Antibody design against a CENP-V/GFA domain protein

The target is a CENP-V/GFA domain-containing protein from Dikarya, possibly a single domain of it. Its site spans strands, helices and loops, mixing aromatic side chains with charges of both signs.

Target sequence: MPNYEGKCVCGNLRYTVSLSTLDQARTSLCHCHSCRRVFGTNFGLTTKVPIDGFEYSHGKPKLFKQGNGVTREFCDTCGVFICEYGEQAADKFRYIMWGTFDEPEKFPAKGEFFCKYRTGWMPEVPGLFQKNEIKE

Starting antibody Fv: VH: EVQLVESGGGLVQPGGSLRLSCAASGFTQSKKTMNWVRQAPGKGLEWVGQILKVETGGTTHYAESVKGRFTISRDDSKNSLYLQMNSLKTEDTAVYYCARGMSDADVSHYWGQGTTVTVSS VL: DIVMTQTPLSLSVTPGQPASISCKSSQSLLIFKYDDGLNWVLQKPGQSPQRLIYEGSRRVSGVPDRFSGSGSGTDFTLKISRVEAEDVGVYYCMQDLSPYTFGQGTKLEIK

In silico complex, binder last:
Amino acid sequence: MPNYEGKCVCGNLRYTVSLSTLDQARTSLCHCHSCRRVFGTNFGLTTKVPIDGFEYSHGKPKLFKQGNGVTREFCDTCGVFICEYGEQAADKFRYIMWGTFDEPEKFPAKGEFFCKYRTGWMPEVPGLFQKNEIKE
Amino acid sequence: EVQLVESGGGLVQPGGSLRLSCAASGFTQSKKTMNWVRQAPGKGLEWVGQILKVETGGTTHYAESVKGRFTISRDDSKNSLYLQMNSLKTEDTAVYYCARGMSDADVSHYWGQGTTVTVSS
Amino acid sequence: DIVMTQTPLSLSVTPGQPASISCKSSQSLLIFKYDDGLNWVLQKPGQSPQRLIYEGSRRVSGVPDRFSGSGSGTDFTLKISRVEAEDVGVYYCMQDLSPYTFGQGTKLEIK
Repeated sequence: MPNYEGKCVCGNLRYTVSLSTLDQARTSLCHCHSCRRVFGTNFGLTTKVPIDGFEYSHGKPKLFKQGNGVTREFCDTCGVFICEYGEQAADKFRYIMWGTFDEPEKFPAKGEFFCKYRTGWMPEVPGLFQKNEIKE
Repeated sequence: EVQLVESGGGLVQPGGSLRLSCAASGFTQSKKTMNWVRQAPGKGLEWVGQILKVETGGTTHYAESVKGRFTISRDDSKNSLYLQMNSLKTEDTAVYYCARGMSDADVSHYWGQGTTVTVSS
Repeated sequence: DIVMTQTPLSLSVTPGQPASISCKSSQSLLIFKYDDGLNWVLQKPGQSPQRLIYEGSRRVSGVPDRFSGSGSGTDFTLKISRVEAEDVGVYYCMQDLSPYTFGQGTKLEIK
């Protein structure tokens, strides 16, 4: 089974993702307000992978748990954000920061969410599955 | 090739016990969350329970209708999943399936062919 | 447990015509941010169930594009744009957040 690797900036925290097909991974843009704050950009960009294939190959992450049940995992040496998940995703998926992969181009964007908040200067990415909003 | 083969079904009296087996091939079942689902004659699908993959604790969860009577276990050396059914009732009469991938982002669920349990006096 | 309610419970459709099935959950199926734990499953006569749609709206590889899922939160819809004879069977919505639960099923027949 093919493995995909990633790491923080300093290299102390490294991971592997084992996928039977690339369709098991899904890269999405999220324009919601919380993603802007968490990522410090105009949108969040994560690759969702099954937990079954995800493993830290070197180092251990530091965890930050928000009051709303979201967990963020990061390198406590260099501060790089590796992945996040909510309580309902904890035993199912990891949402990996796309840019931490060694070869992020293997995981092209497939979805775009909260499109109604897309910044006015950002053109649309063609071919994505889109939703303007998510009703809870 | 991923395959799941259920066995151990049969006729049993109310109050009796029966153990179903699910033999997995083409994957390591202990690395996957595995489920039991049943379908009573002429009825819809009903989730029975699950056993989580070993690396996340291997815990079991059950539908309320079977809790306390049914137990899910696995035998890693035989790559097999089991459903121990005790205190059987007539409403437990169904085809029982083992299944993998029910919450995964995979192409499809992987289901066995099913094994029939009939609870009748 | 999360209760899944499907409507209608039965459909009879002329080939080539559209079909639509609704599924409502007793609580939100949101997994994280934008992912819903809602699946659509088809059981053809005499066959094991097969998943058509996951995460509310994503087609499983190999599923024809005439099948589409929509909705989020508590309200979800499966649509078939042009029903074909091979689409006959019972359609279930299923949630995979907490103890998994199925809707009652919707039987699709060709008329």

Every structure and binding effect here is a computer prediction, not a measurement. Numbering runs sequentially along each chain. Antibody residues are marked heavy or light, and all others belong to the target. Each design modifies the current lead, initially the starting antibody.

1. What does heavy S103G/D104S do in CDR-H3? Predicted affinity increases, and this design becomes the current lead. Heavy D104 lies near the similarly charged D52, whereas the neutral serine rests against F93. The glycine gives up only faint contacts, and light I31 gains K92 and F93. Relief of charge repulsion is a plausible cause, though neither replacement is tested alone.

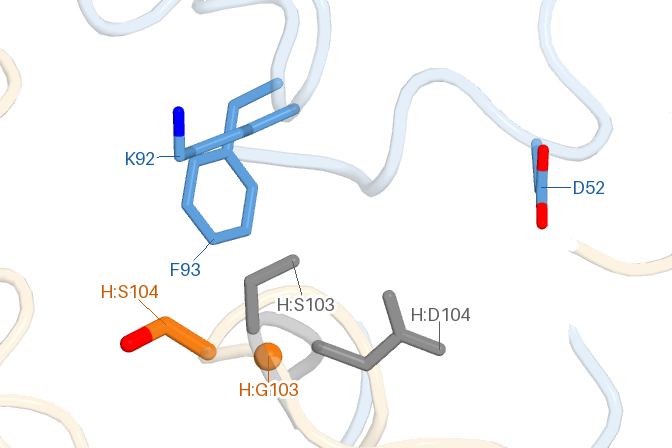
Heavy S103G/D104S is shown near target D52, K92 and F93, with old side chains gray, new ones orange and target residues blue. Throughout, dashed lines are the polar contacts of just the one model drawn; the description keeps to bonds found in a majority of the models.

2. How does heavy K53F fare with light K33W/R58W? The design is predicted to bind worse and is set aside. Heavy K53 loses its salt bridge to D52, and light K33 loses its bridge to E84. Light W33 meets C32 and S34, and light W58 lies against R26, K110 and F129, but this aromatic packing apparently cannot repay the lost charge pairs.

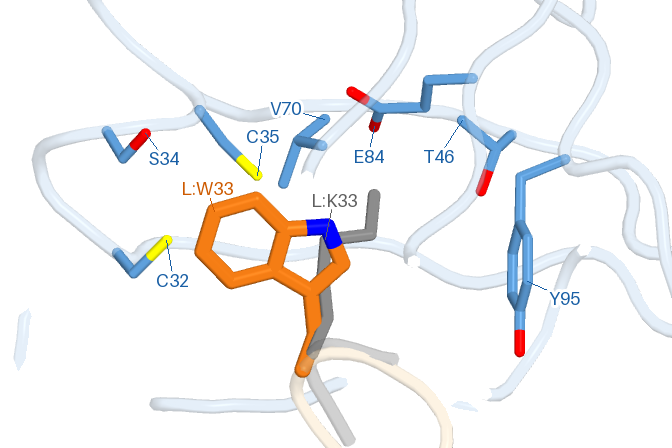
Light K33W is shown with target C32, S34, C35 and E84.

3. What follows from heavy L52R with light D36Y? The predicted effect is positive, and both replacements enter the current lead. Neither original residue has a lasting target contact. Now heavy R52 in CDR-H2 forms a salt bridge with D91, while light Y36 in CDR-L1 touches I134 and hydrogen-bonds to the K135 backbone. Either new attachment could supply the gain.

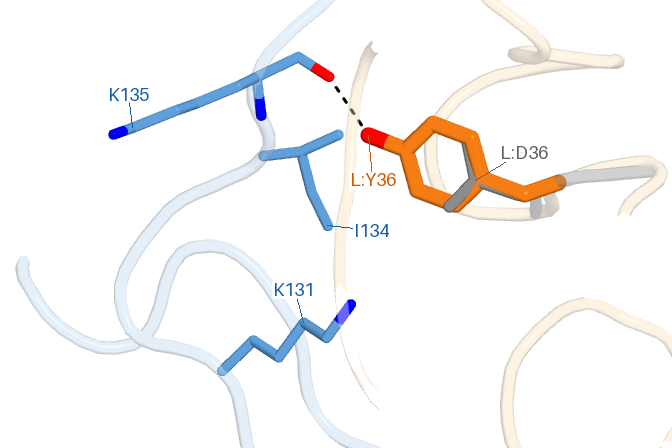
Light D36Y is shown with target K131, I134 and K135.

4. Does heavy A105G with light Y36E help or hurt? It is expected to hurt greatly, so the current lead stays. The glutamate loses the tyrosine's hold on I134 and K135. The glycine trades packing against K92 and F93 for a backbone hydrogen bond to D52, and heavy K53 loses its salt bridge. This design alone cannot separate those costs.

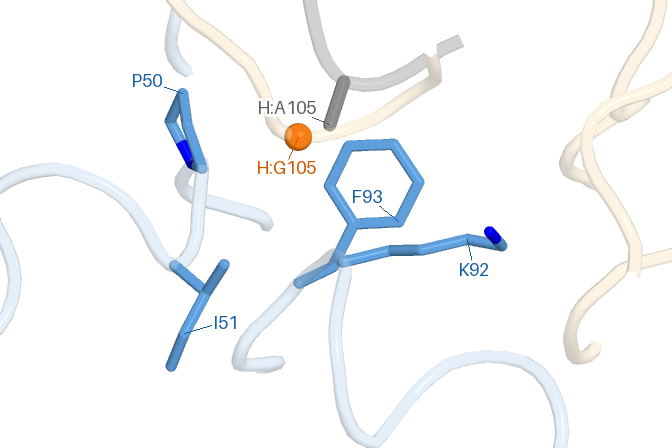
Heavy A105G is shown with target P50, I51, K92 and F93.

5. What about heavy S104F with light R58D? Predicted affinity decreases sharply, and neither is kept. The phenylalanine reaches D91, K92 and F93, while the aspartate in CDR-L2 turns repulsion from R26 into a salt bridge. However, heavy A105 loses K92 and F93, and light R58's hydrogen bond to the D23 backbone disappears. The bulky ring may displace its well-seated neighbor.

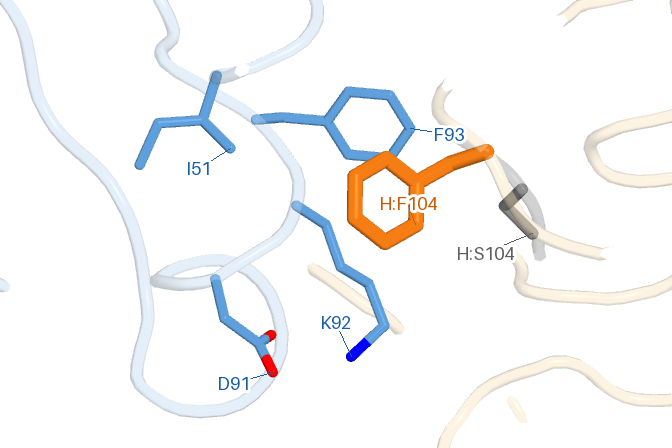
Heavy S104F is shown with target I51, D91, K92 and F93.

6. How does light L30H/R58D compare with the current lead? It is predicted to bind worse and is dropped. The histidine, like the leucine, only grazes the target. The aspartate again exchanges the D23 bond for a bridge to R26, while light Y34 loses C30 and T46 and light Y36 loses I134. Better local charge matching seems insufficient in either design containing light R58D.

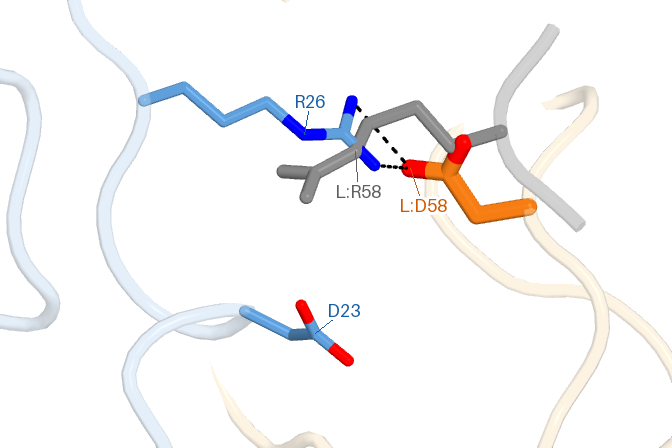
Light R58D is shown with target D23 and R26.

7. What happens with heavy M102W and light I31L/L97F? The combination is predicted to be harmful and is not retained. Heavy position 102 makes no stable contact with either side chain, and light F97 simply keeps the leucine's partner, Q88. Light L31 holds Q88, K92 and F93 but loses A89, suggesting that isoleucine's branching may fit this patch better.

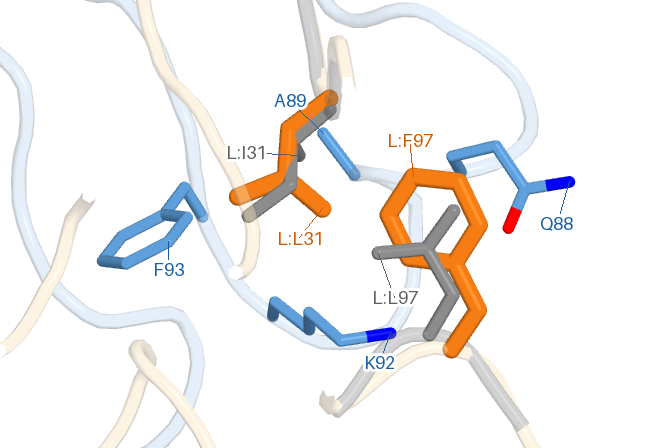
Light I31L/L97F is shown with target Q88, A89, K92 and F93.

8. What is the effect of heavy K31I/T56R with light Y34W? The design is predicted to bind better and becomes the current lead. Unlike the threonine, heavy R56 reaches the target, touching I51, pairing with D52 and hydrogen-bonding to the D91 backbone. Light W34 keeps S28, C30, F113 and I134 but gives up Y95 and a hydrogen bond to T46. Heavy position 31 has no steady contact before or after. A long cation between two acids is an appealing explanation, but it is not isolated.

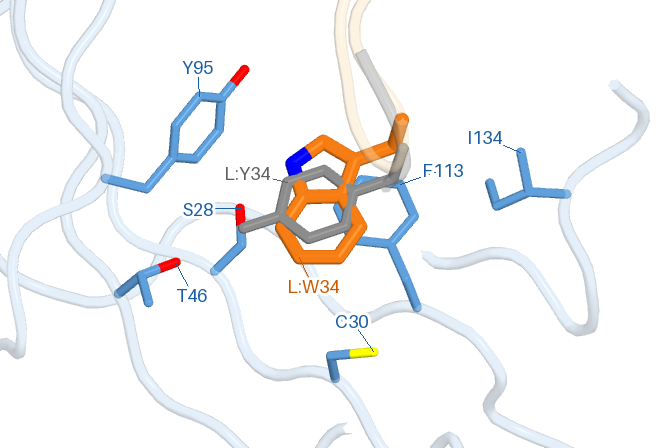
Light Y34W is shown with target S28, C30, T46, Y95, F113 and I134.

9. Where does heavy K53R/S104T with light K33P take the design? The predicted effect is strongly negative, leaving the current lead in place. Heavy R53 gains salt bridges to target D52 and E55, and heavy T104 still meets F93. Proline, however, removes the bridge to E84, and neighboring light F32 loses E84, Y85 and G86. The missing charge and a constrained backbone may both unsettle CDR-L1.

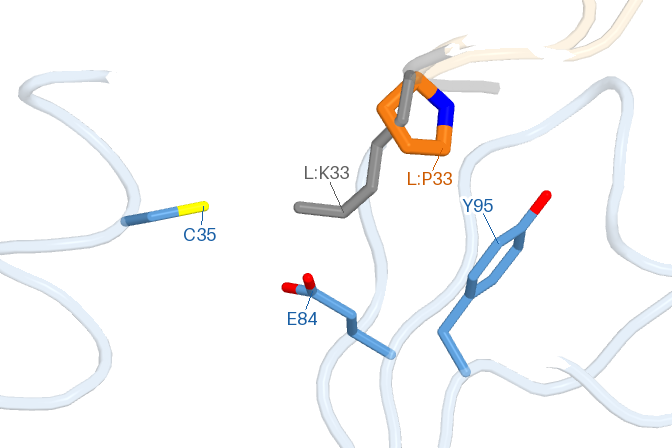
Light K33P is shown with target C35, E84 and Y95.

10. How does heavy A105G fare with light L97Y? The pair is predicted to be harmless but no better, so it is not adopted. Glycine exchanges side-chain packing for backbone hydrogen bonds to D52 and K92, and the backbone of light Y97 bonds to Q88 and K92. Heavy R56 loses its D52 bridge, so gains and losses may cancel. This points toward light Y36E as the liability in design 4, although light Y97 could be compensating here.

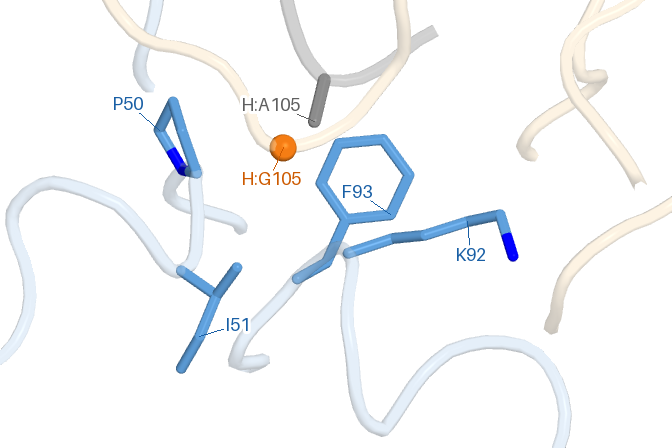
Heavy A105G is shown beside target P50, I51, K92 and F93.

11. What comes of heavy A105M with light I31M/K33V? Predicted affinity decreases greatly, and all three are discarded. Both methionines keep their predecessors' partners, but the valine loses E84 and Y95 and only brushes other residues. Heavy R52 and heavy R56 also lose contacts with D91. As in designs 2 and 9, removing the E84 salt bridge is a likely contributor.

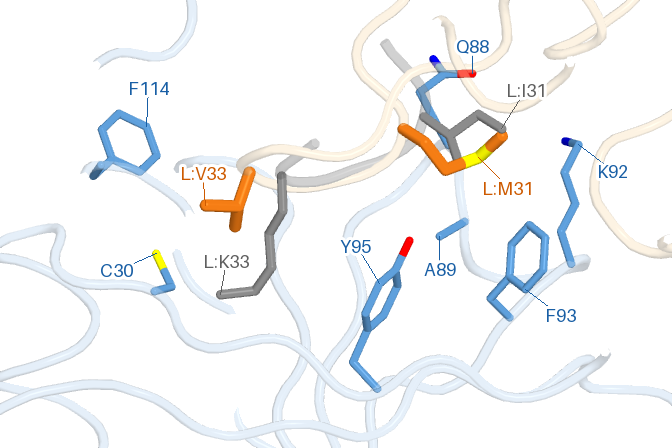
Light I31M/K33V is shown with target C30, Q88, A89, K92, F93, Y95 and F114.

12. What does light I31P/E55R/D96S do? It is predicted to be very harmful and is rejected. The complex cannot be modelled reliably, so no new contacts are available to explain the result. In the current lead, light I31 covers the patch around A89, light E55 pairs with K48, and the light D96 backbone bonds to K92. Charge reversal beside K48 and loop distortion by proline are possible causes.

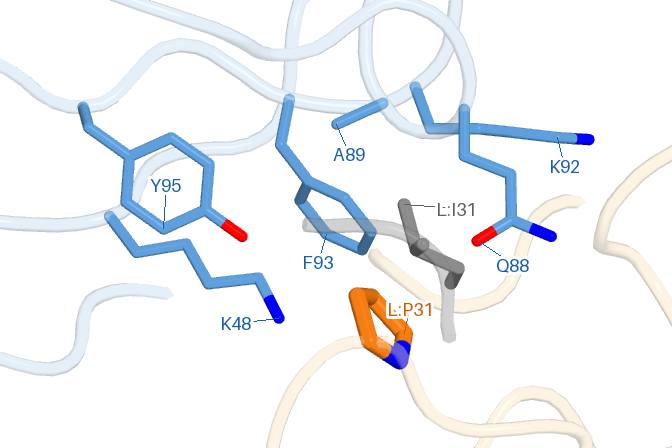
Light I31P is shown with target K48, Q88, A89, K92, F93 and Y95.

13. Does heavy R56H with light I31A help or hurt? The pair is expected to hurt badly, and the current lead stands. Histidine keeps I51 but reaches neither D52 nor D91. Alanine keeps Q88 but lets go of A89, K92 and F93. Both shorter side chains probably sacrifice useful reach, and histidine is also mostly uncharged.

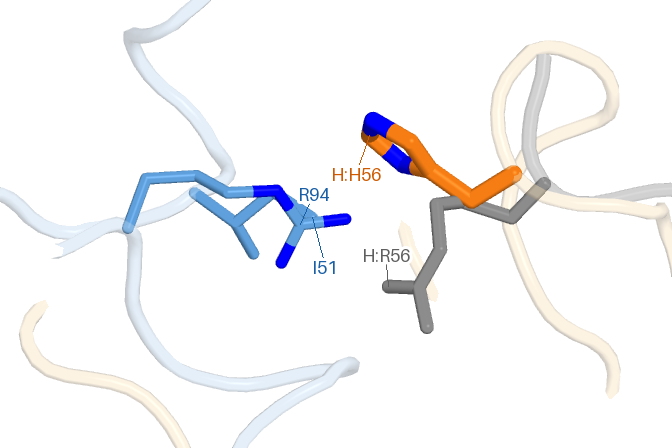
Heavy R56H is shown with target I51 and R94, with the old binder laid onto the new pose.

14. What results from light S28T/F32L in CDR-L1? The design is predicted to bind far worse and is not kept. Threonine adds packing and a hydrogen bond to the backbone of E136. Leucine retains Y85 and Y95 but loses V70, E84, G86 and A89, while heavy R56 loses D91. The broad phenyl ring seems to matter more than a new contact at the target's terminus.

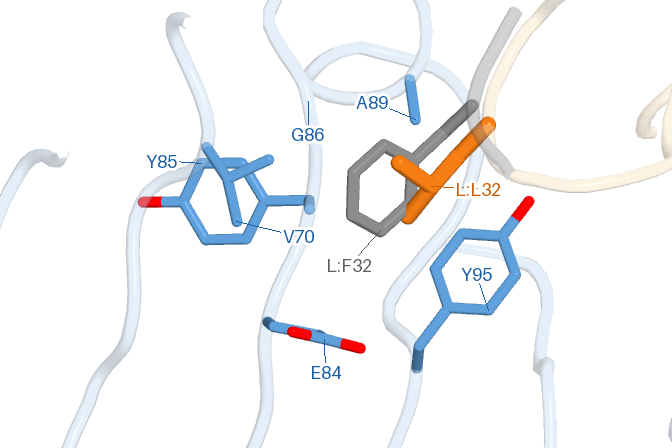
Light F32L is shown with target V70, E84, Y85, G86, A89 and Y95.

Design 8 is the best overall and is predicted to bind far better than the start, with a confidently modelled interface. It carries heavy K31I/L52R/T56R/S103G/D104S and light Y34W/D36Y.

Final sequence: VH: EVQLVESGGGLVQPGGSLRLSCAASGFTQSIKTMNWVRQAPGKGLEWVGQIRKVERGGTTHYAESVKGRFTISRDDSKNSLYLQMNSLKTEDTAVYYCARGMGSADVSHYWGQGTTVTVSS VL: DIVMTQTPLSLSVTPGQPASISCKSSQSLLIFKWDYGLNWVLQKPGQSPQRLIYEGSRRVSGVPDRFSGSGSGTDFTLKISRVEAEDVGVYYCMQDLSPYTFGQGTKLEIK

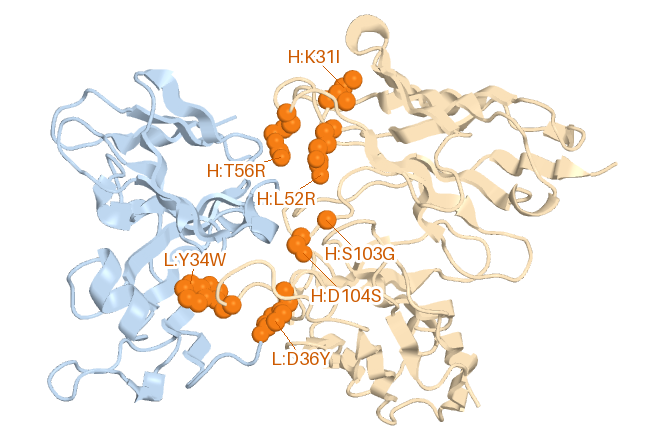
The final complex is shown with the target pale blue, the binder pale orange and side chains that differ from the start as orange spheres.

Since replacements come in groups, individual preferences remain inferences. The predictions favor an interface centered on CDR-L1: branched light I31 against Q88, A89, K92 and F93, aromatic light F32 near V70 and Y85, and positive light K33 paired with E84. Aromatics at light 34 and 36 suit the region around F113, I134 and K135, while acidic light D35 and light E55 meet K48. Arginines at heavy 52 and 56 complement D91 and D52, and small neutral residues at heavy 104 and 105 fit beside F93. The predictions disfavor designs that put proline in CDR-L1, shrink its packing residues, remove its lysine, place an acid at light 36 or crowd heavy 104, even when new contacts appear elsewhere.